Designing a nanobody against a hemipteran F5/8 type C domain

The binder covers a patch of beta strands and neighboring loops that mixes hydrophobic, polar and charged side chains. This surface belongs to an F5/8 type C domain-containing protein from Hemiptera, and the sequence may be just one domain of it.

Target: MNFQHFECRVSSVLNRDVKQYGKKYLFDENEETCWSSDQGSPQWIEVVFNEEKTISSIIIQFQGGFVGQDCIFEIKTPQASQIDHPFYPDDINTPQIFNFEKICAKSVRIVFKKSTDFFGRIVIYRLSFVNSLIF

Starting nanobody (VHH): QVQLAETGGGLVQPGGARTLSCAASESVSSMRTLGWYRQAPGKPRELVAEILSSGRTFYGDSLKGRFTISRDNAANTVNLQMNNLAPEDTALYYCNAFKGRGVIADAYWGQGTQVTVSS

Every structure here is a model, and every binding outcome is predicted from those models rather than measured. Residues are numbered sequentially along each chain, not by an antibody scheme. Each trial makes one mutation in the template, the best design so far.

The first trial is F98E, in the binder's CDR3, where Phe98 rests against the target's Ile59 and Val130. Can glutamate take the ring's place?

Prediction: The mutation is computed to be unfavorable. The model cannot place the binder reliably, so new contacts are unknown. A charge probably suits this hydrophobic spot poorly.

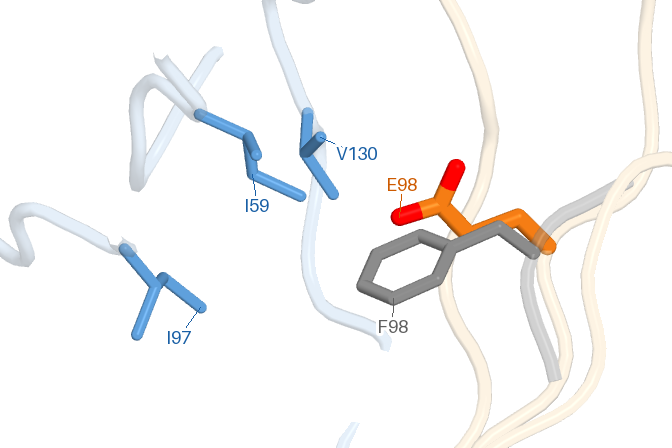
F98E near the target's Ile59, Ile97 and Val130, with the old side chain in gray, the new one in orange and target residues in blue. In every panel, a dashed line is a polar contact in that particular model; the description keeps to bonds found in a majority of the models.

Also in CDR3, Asp106 hydrogen bonds to the target's Asn131. What happens when D106E lengthens the acid by one carbon?

Prediction: The computed effect is neutral. Glu106 only grazes Asn131, while the binder's Ile104 gains contact with the target's Phe129. The hydrogen bond seems dispensable.

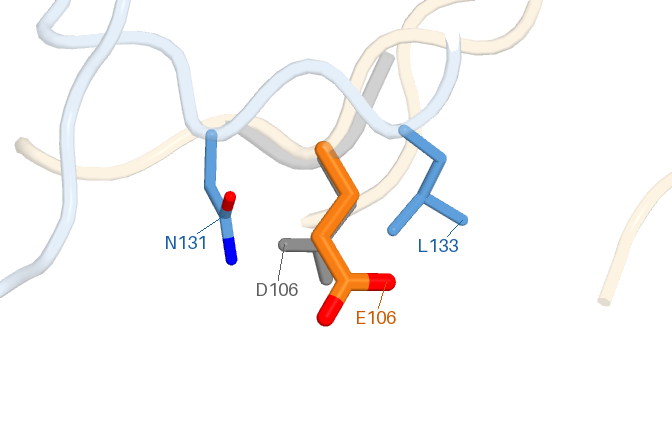
D106E beside the target's Asn131 and Leu133.

In CDR2, Ser54 hydrogen bonds to the target's Glu31. How does the bulkier S54H compare?

Prediction: It is computed to make no real difference. His54 keeps the bond, and the binder's Asp61 meets the target's Ile92. Either hydrogen-bond donor appears to serve.

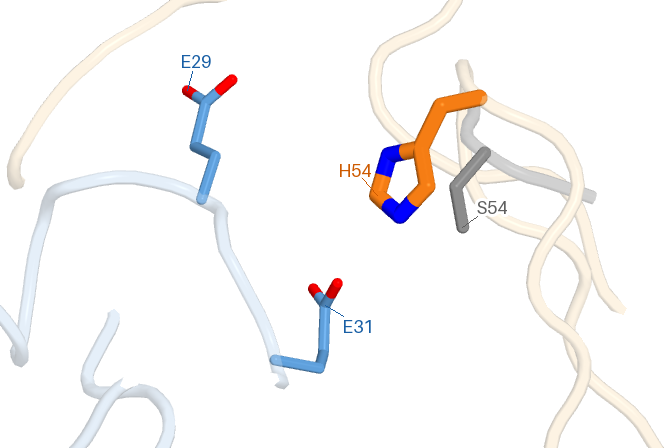
S54H with the target's Glu29 and Glu31.

Arg56, also in CDR2, lies against the same Glu31. What does reversing its charge with R56E do?

Prediction: The reversal is computed to be unfavorable, and no dependable binding arrangement emerges. Repulsion from the target's loop bearing Glu29, Glu31 and Glu32 is the likely cause.

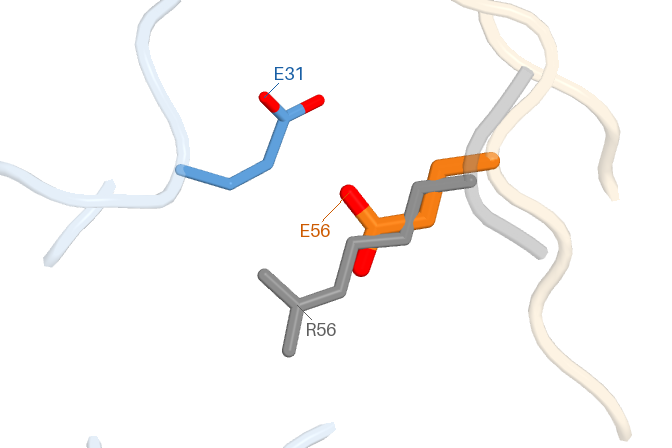
R56E next to the target's Glu31.

Ser53 in CDR2 has no consistent contact with the target. Does S53R change anything?

Prediction: S53R is computed to be favorable and enters the template. Arg53 only brushes the target's Glu29. The binder's Val103 gains contact with the target's Phe49, while Arg32 in CDR1 loses its hydrogen bond to the target's Ser128. Attraction to the acidic loop may explain more than these small shifts do.

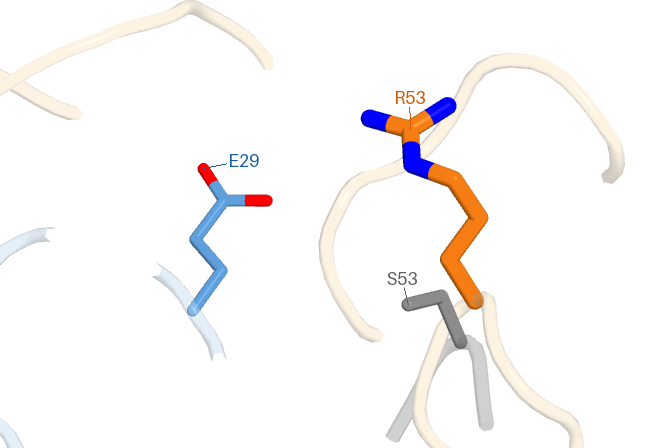
S53R and the target's Glu29.

CDR2's Leu52 leans on the target's Glu31. What if L52S trades it for a small, polar side chain?

Prediction: The trade comes out about even in the computation, so leucine stays. Ser52 hydrogen bonds to Glu31, perhaps just offsetting the lost packing.

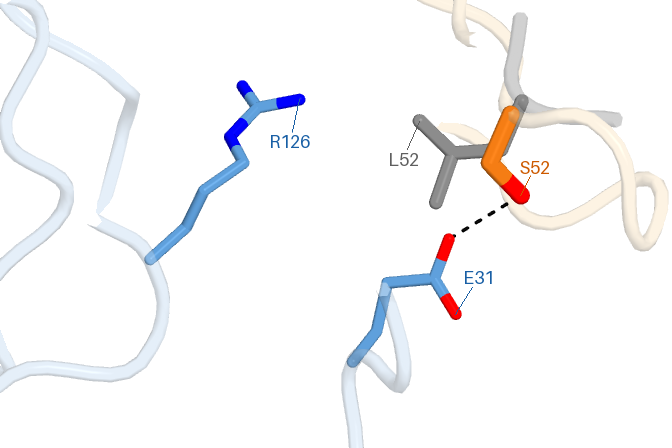
L52S near the target's Glu31 and Arg126.

Asp106 still hydrogen bonds to the target's Asn131. How does D106E fare in a template that carries Arg53?

Prediction: It is again computed to be neutral. Glu106 hardly reaches Asn131, and the binder's Arg32 recovers its bond to the target's Ser128. Acid length seems to matter little here.

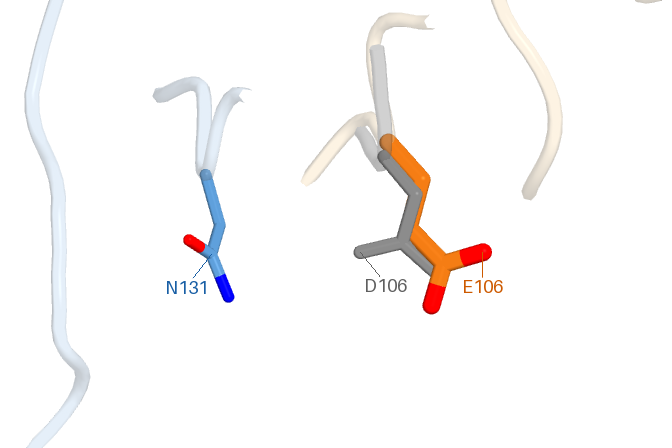
D106E alongside the target's Asn131.

Ala105 in CDR3 forms backbone-to-backbone hydrogen bonds with the target's Phe129 and Asn131. What comes of enlarging its side chain with A105V?

Prediction: The computed result is favorable, and Val105 joins Arg53 in the template. It keeps the backbone bonds and adds packing against the target's Ser128 and Val130. The binder's Arg32 regains its bond to Ser128, though Val103 loses contact with the target's Phe49. Valine suits an extended backbone and probably fills space that alanine leaves open.

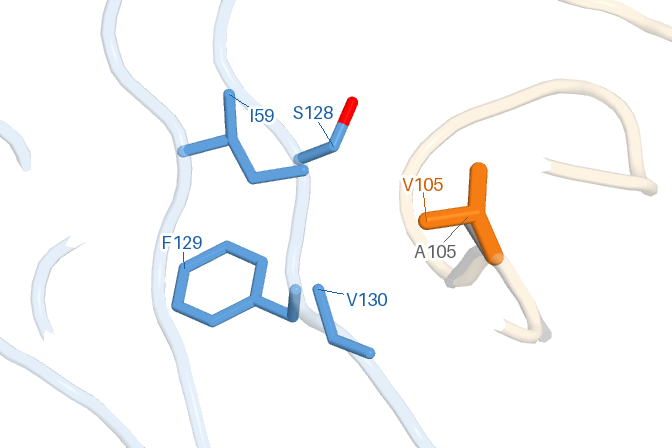
A105V among the target's Ile59, Ser128, Phe129 and Val130.

The binder's Phe98 now sits against the target's Ile59 and Ile97. Can F98L do the same job without a ring?

Prediction: No appreciable change is computed, and phenylalanine stays. Leu98 retains only the Ile59 contact. Taken with F98E, this suggests that hydrophobicity matters more here than aromaticity.

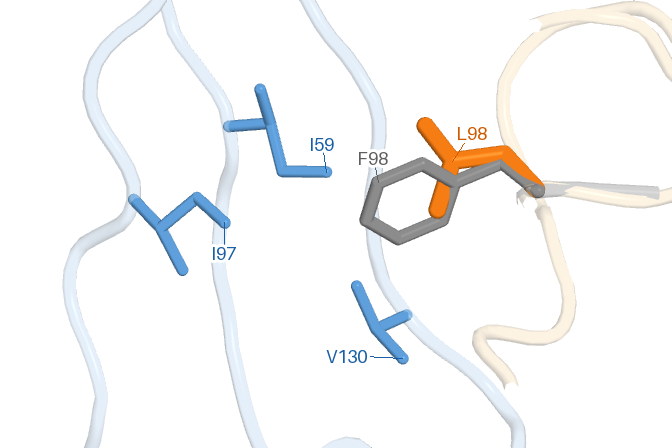
F98L with the target's Ile59, Ile97 and Val130.

Gly100 in CDR3 makes only slight contact with the target's Glu29. What follows when G100R puts a positive charge there?

Prediction: The mutation is computed to be strongly unfavorable, and the model finds no trustworthy placement for the binder. Despite the nearby acid, the loop may need glycine's small size or backbone freedom.

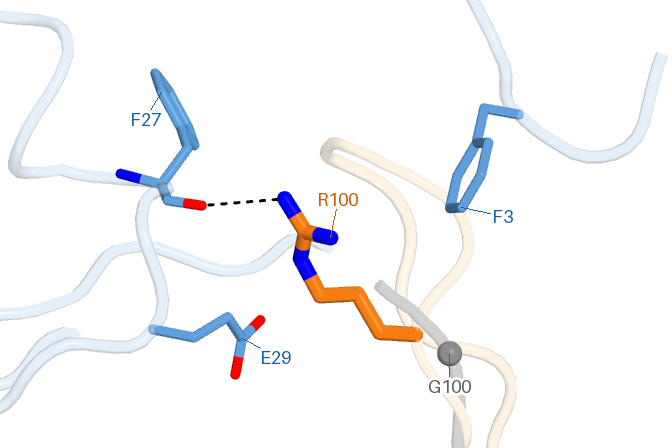
G100R near the target's Phe3, Phe27 and Glu29.

G100P replaces that same glycine, at the fringe of the target's Glu29, with a compact, rigid residue. How does the loop respond?

Prediction: This too is computed to be strongly unfavorable. Pro100 makes no lasting target contact. The binder loses backbone hydrogen bonds from Gly102 to the target's Glu29 and from Val103 to its Phe129, plus framework Leu47's contact with its Thr94. New contacts by the binder's Val103, Ile104 and Ala107 apparently do not compensate. Both substitutions suggest that glycine permits the loop shape this interface needs.

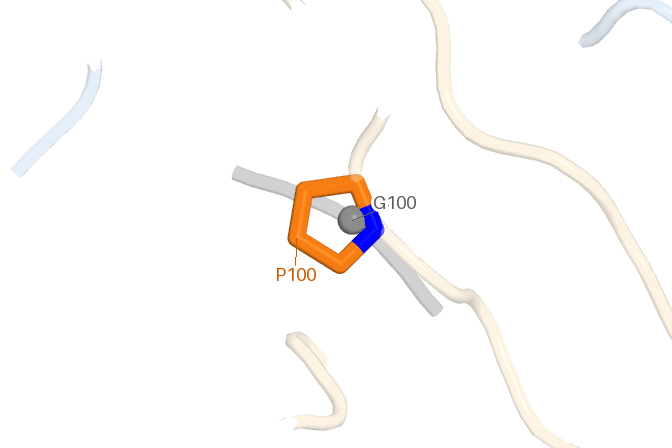
G100P, with no target residue near enough to be drawn.

Next along CDR3, Arg101 lightly touches the target's Glu29. What is the effect of swapping charge for an aromatic ring with R101Y?

Prediction: The swap is computed to be neutral. Tyr101 touches Glu29 just as lightly, and the binder's Gly102 loses its backbone bond to that residue. A positive charge appears optional here.

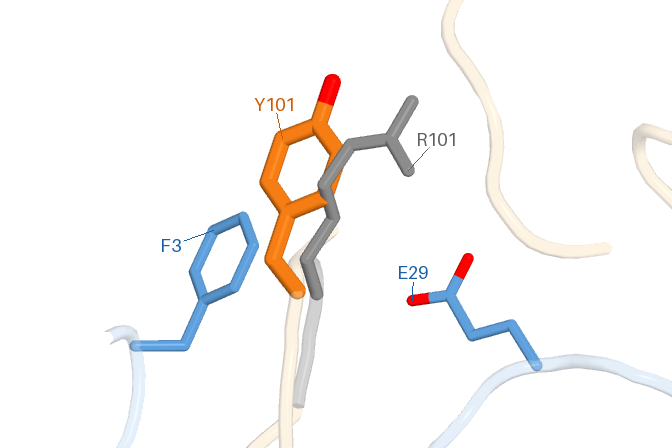
R101Y beside the target's Phe3 and Glu29.

In this template, CDR2's Phe58 lies against the target's Glu31. Does the hydroxyl added by F58Y matter?

Prediction: F58Y is computed to be favorable and is carried forward. Tyr58 makes only glancing contacts with the target's Glu31, Gln61, Thr94 and Arg126. These do not explain the gain, although a hydroxyl may suit such polar surroundings.

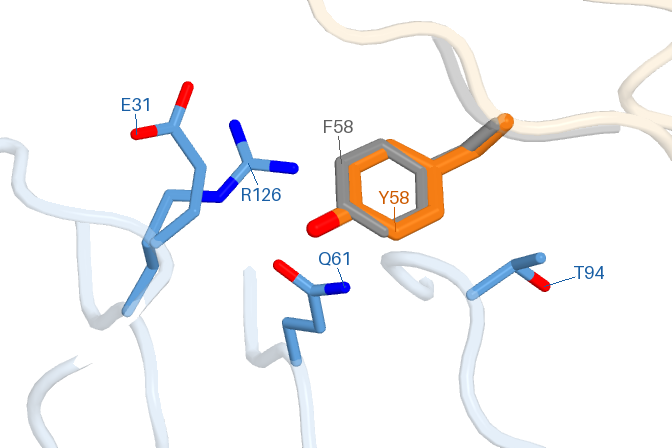
F58Y among the target's Glu31, Gln61, Thr94 and Arg126.

The binder's Leu52 now contacts both Glu31 and Arg126 of the target. What does L52T bring, with its hydroxyl and methyl group?

Prediction: Threonine is computed to be strongly favorable and becomes part of the template. Thr52 both hydrogen bonds to Glu31 and packs against it. The binder's Tyr58 settles onto the target's Gln61 and Pro95, while its Glu50 loses contact with Pro95. Threonine probably combines serine's bond with some of leucine's packing, though serine was tried before Val105 and Tyr58 were present.

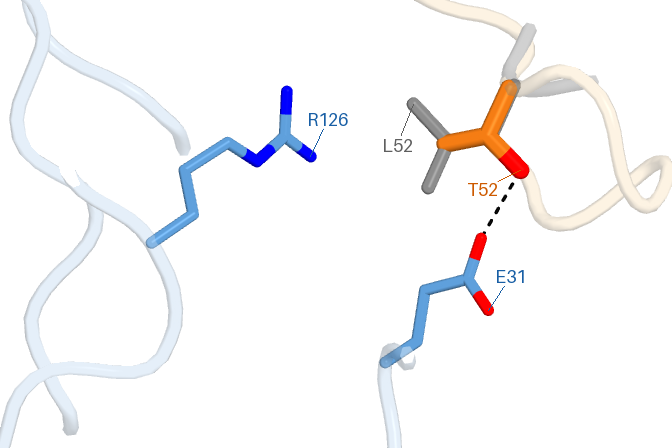
L52T with the target's Glu31 and Arg126.

Ala107 in CDR3 just reaches the target's Val130. How does the more polar A107S do?

Prediction: The computed outcome is essentially unchanged, so alanine remains. Ser107 skims the target's Val130 and Leu133, and the binder's Tyr108 gains contact with Leu133. The position seems peripheral.

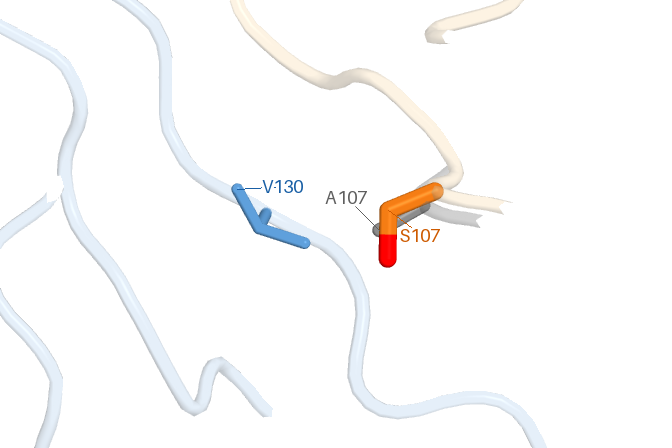
A107S next to the target's Val130.

The binder's Arg101 now rests against the target's Glu29. Where does R101H leave the design?

Prediction: The mutation is computed to be neutral, and arginine stays. His101 keeps the packing and adds a hydrogen bond to Glu29. As with tyrosine, the side chain's identity seems to count for little.

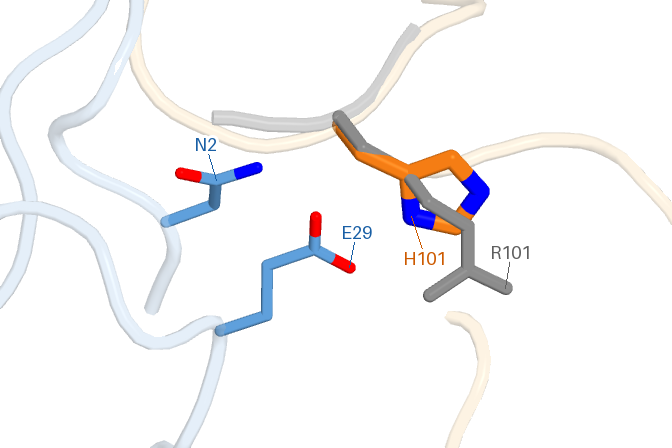
R101H near the target's Asn2 and Glu29.

The best design overall carries L52T, S53R, F58Y and A105V. It is computed to be much more favorable than the start, and its interface is modeled with confidence.

Final design: QVQLAETGGGLVQPGGARTLSCAASESVSSMRTLGWYRQAPGKPRELVAEITRSGRTYYGDSLKGRFTISRDNAANTVNLQMNNLAPEDTALYYCNAFKGRGVIVDAYWGQGTQVTVSS

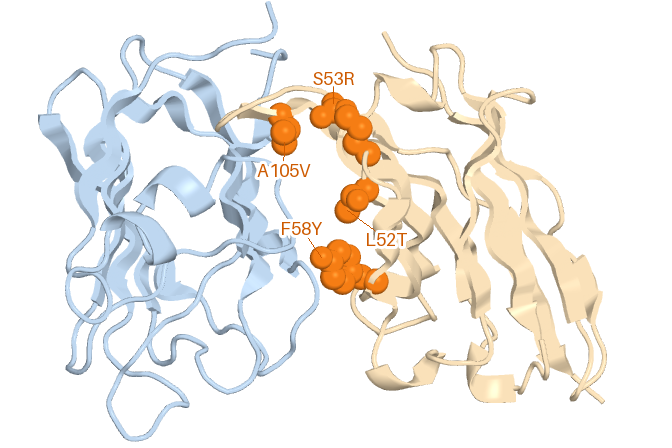
The final complex, with the target in pale blue, the binder in pale orange and the side chains that differ from the start as orange spheres.

Against the target's acidic loop, the predictions favor hydrogen-bond donors and positive charge in CDR2. In the final model, the binder's Thr52 and Ser54 bond to Glu31, while Arg53 and Arg56 form salt bridges with Glu29 and Glu32, respectively. Tyrosine is preferred at binder position 58, against the target's Gln61 and Pro95. The binder's Glu50 pairs with the target's Arg126, though that position is untested.

Along the target's strands, the predictions favor backbone pairing supported by hydrophobic side chains. The binder's Val103 and Val105 bond to the backbone at Phe129, Val105 also bonds to Asn131 and covers Ser128 and Val130, and Ile104 contacts Phe49 and Lys53. Binder position 98 calls for a hydrophobic residue facing the target's Ile59, and position 100 for glycine. Binder positions 54, 101, 106 and 107 tolerate the substitutions tried. The changes to avoid, by these predictions, are an acid at 56 or 98 and arginine or proline at 100.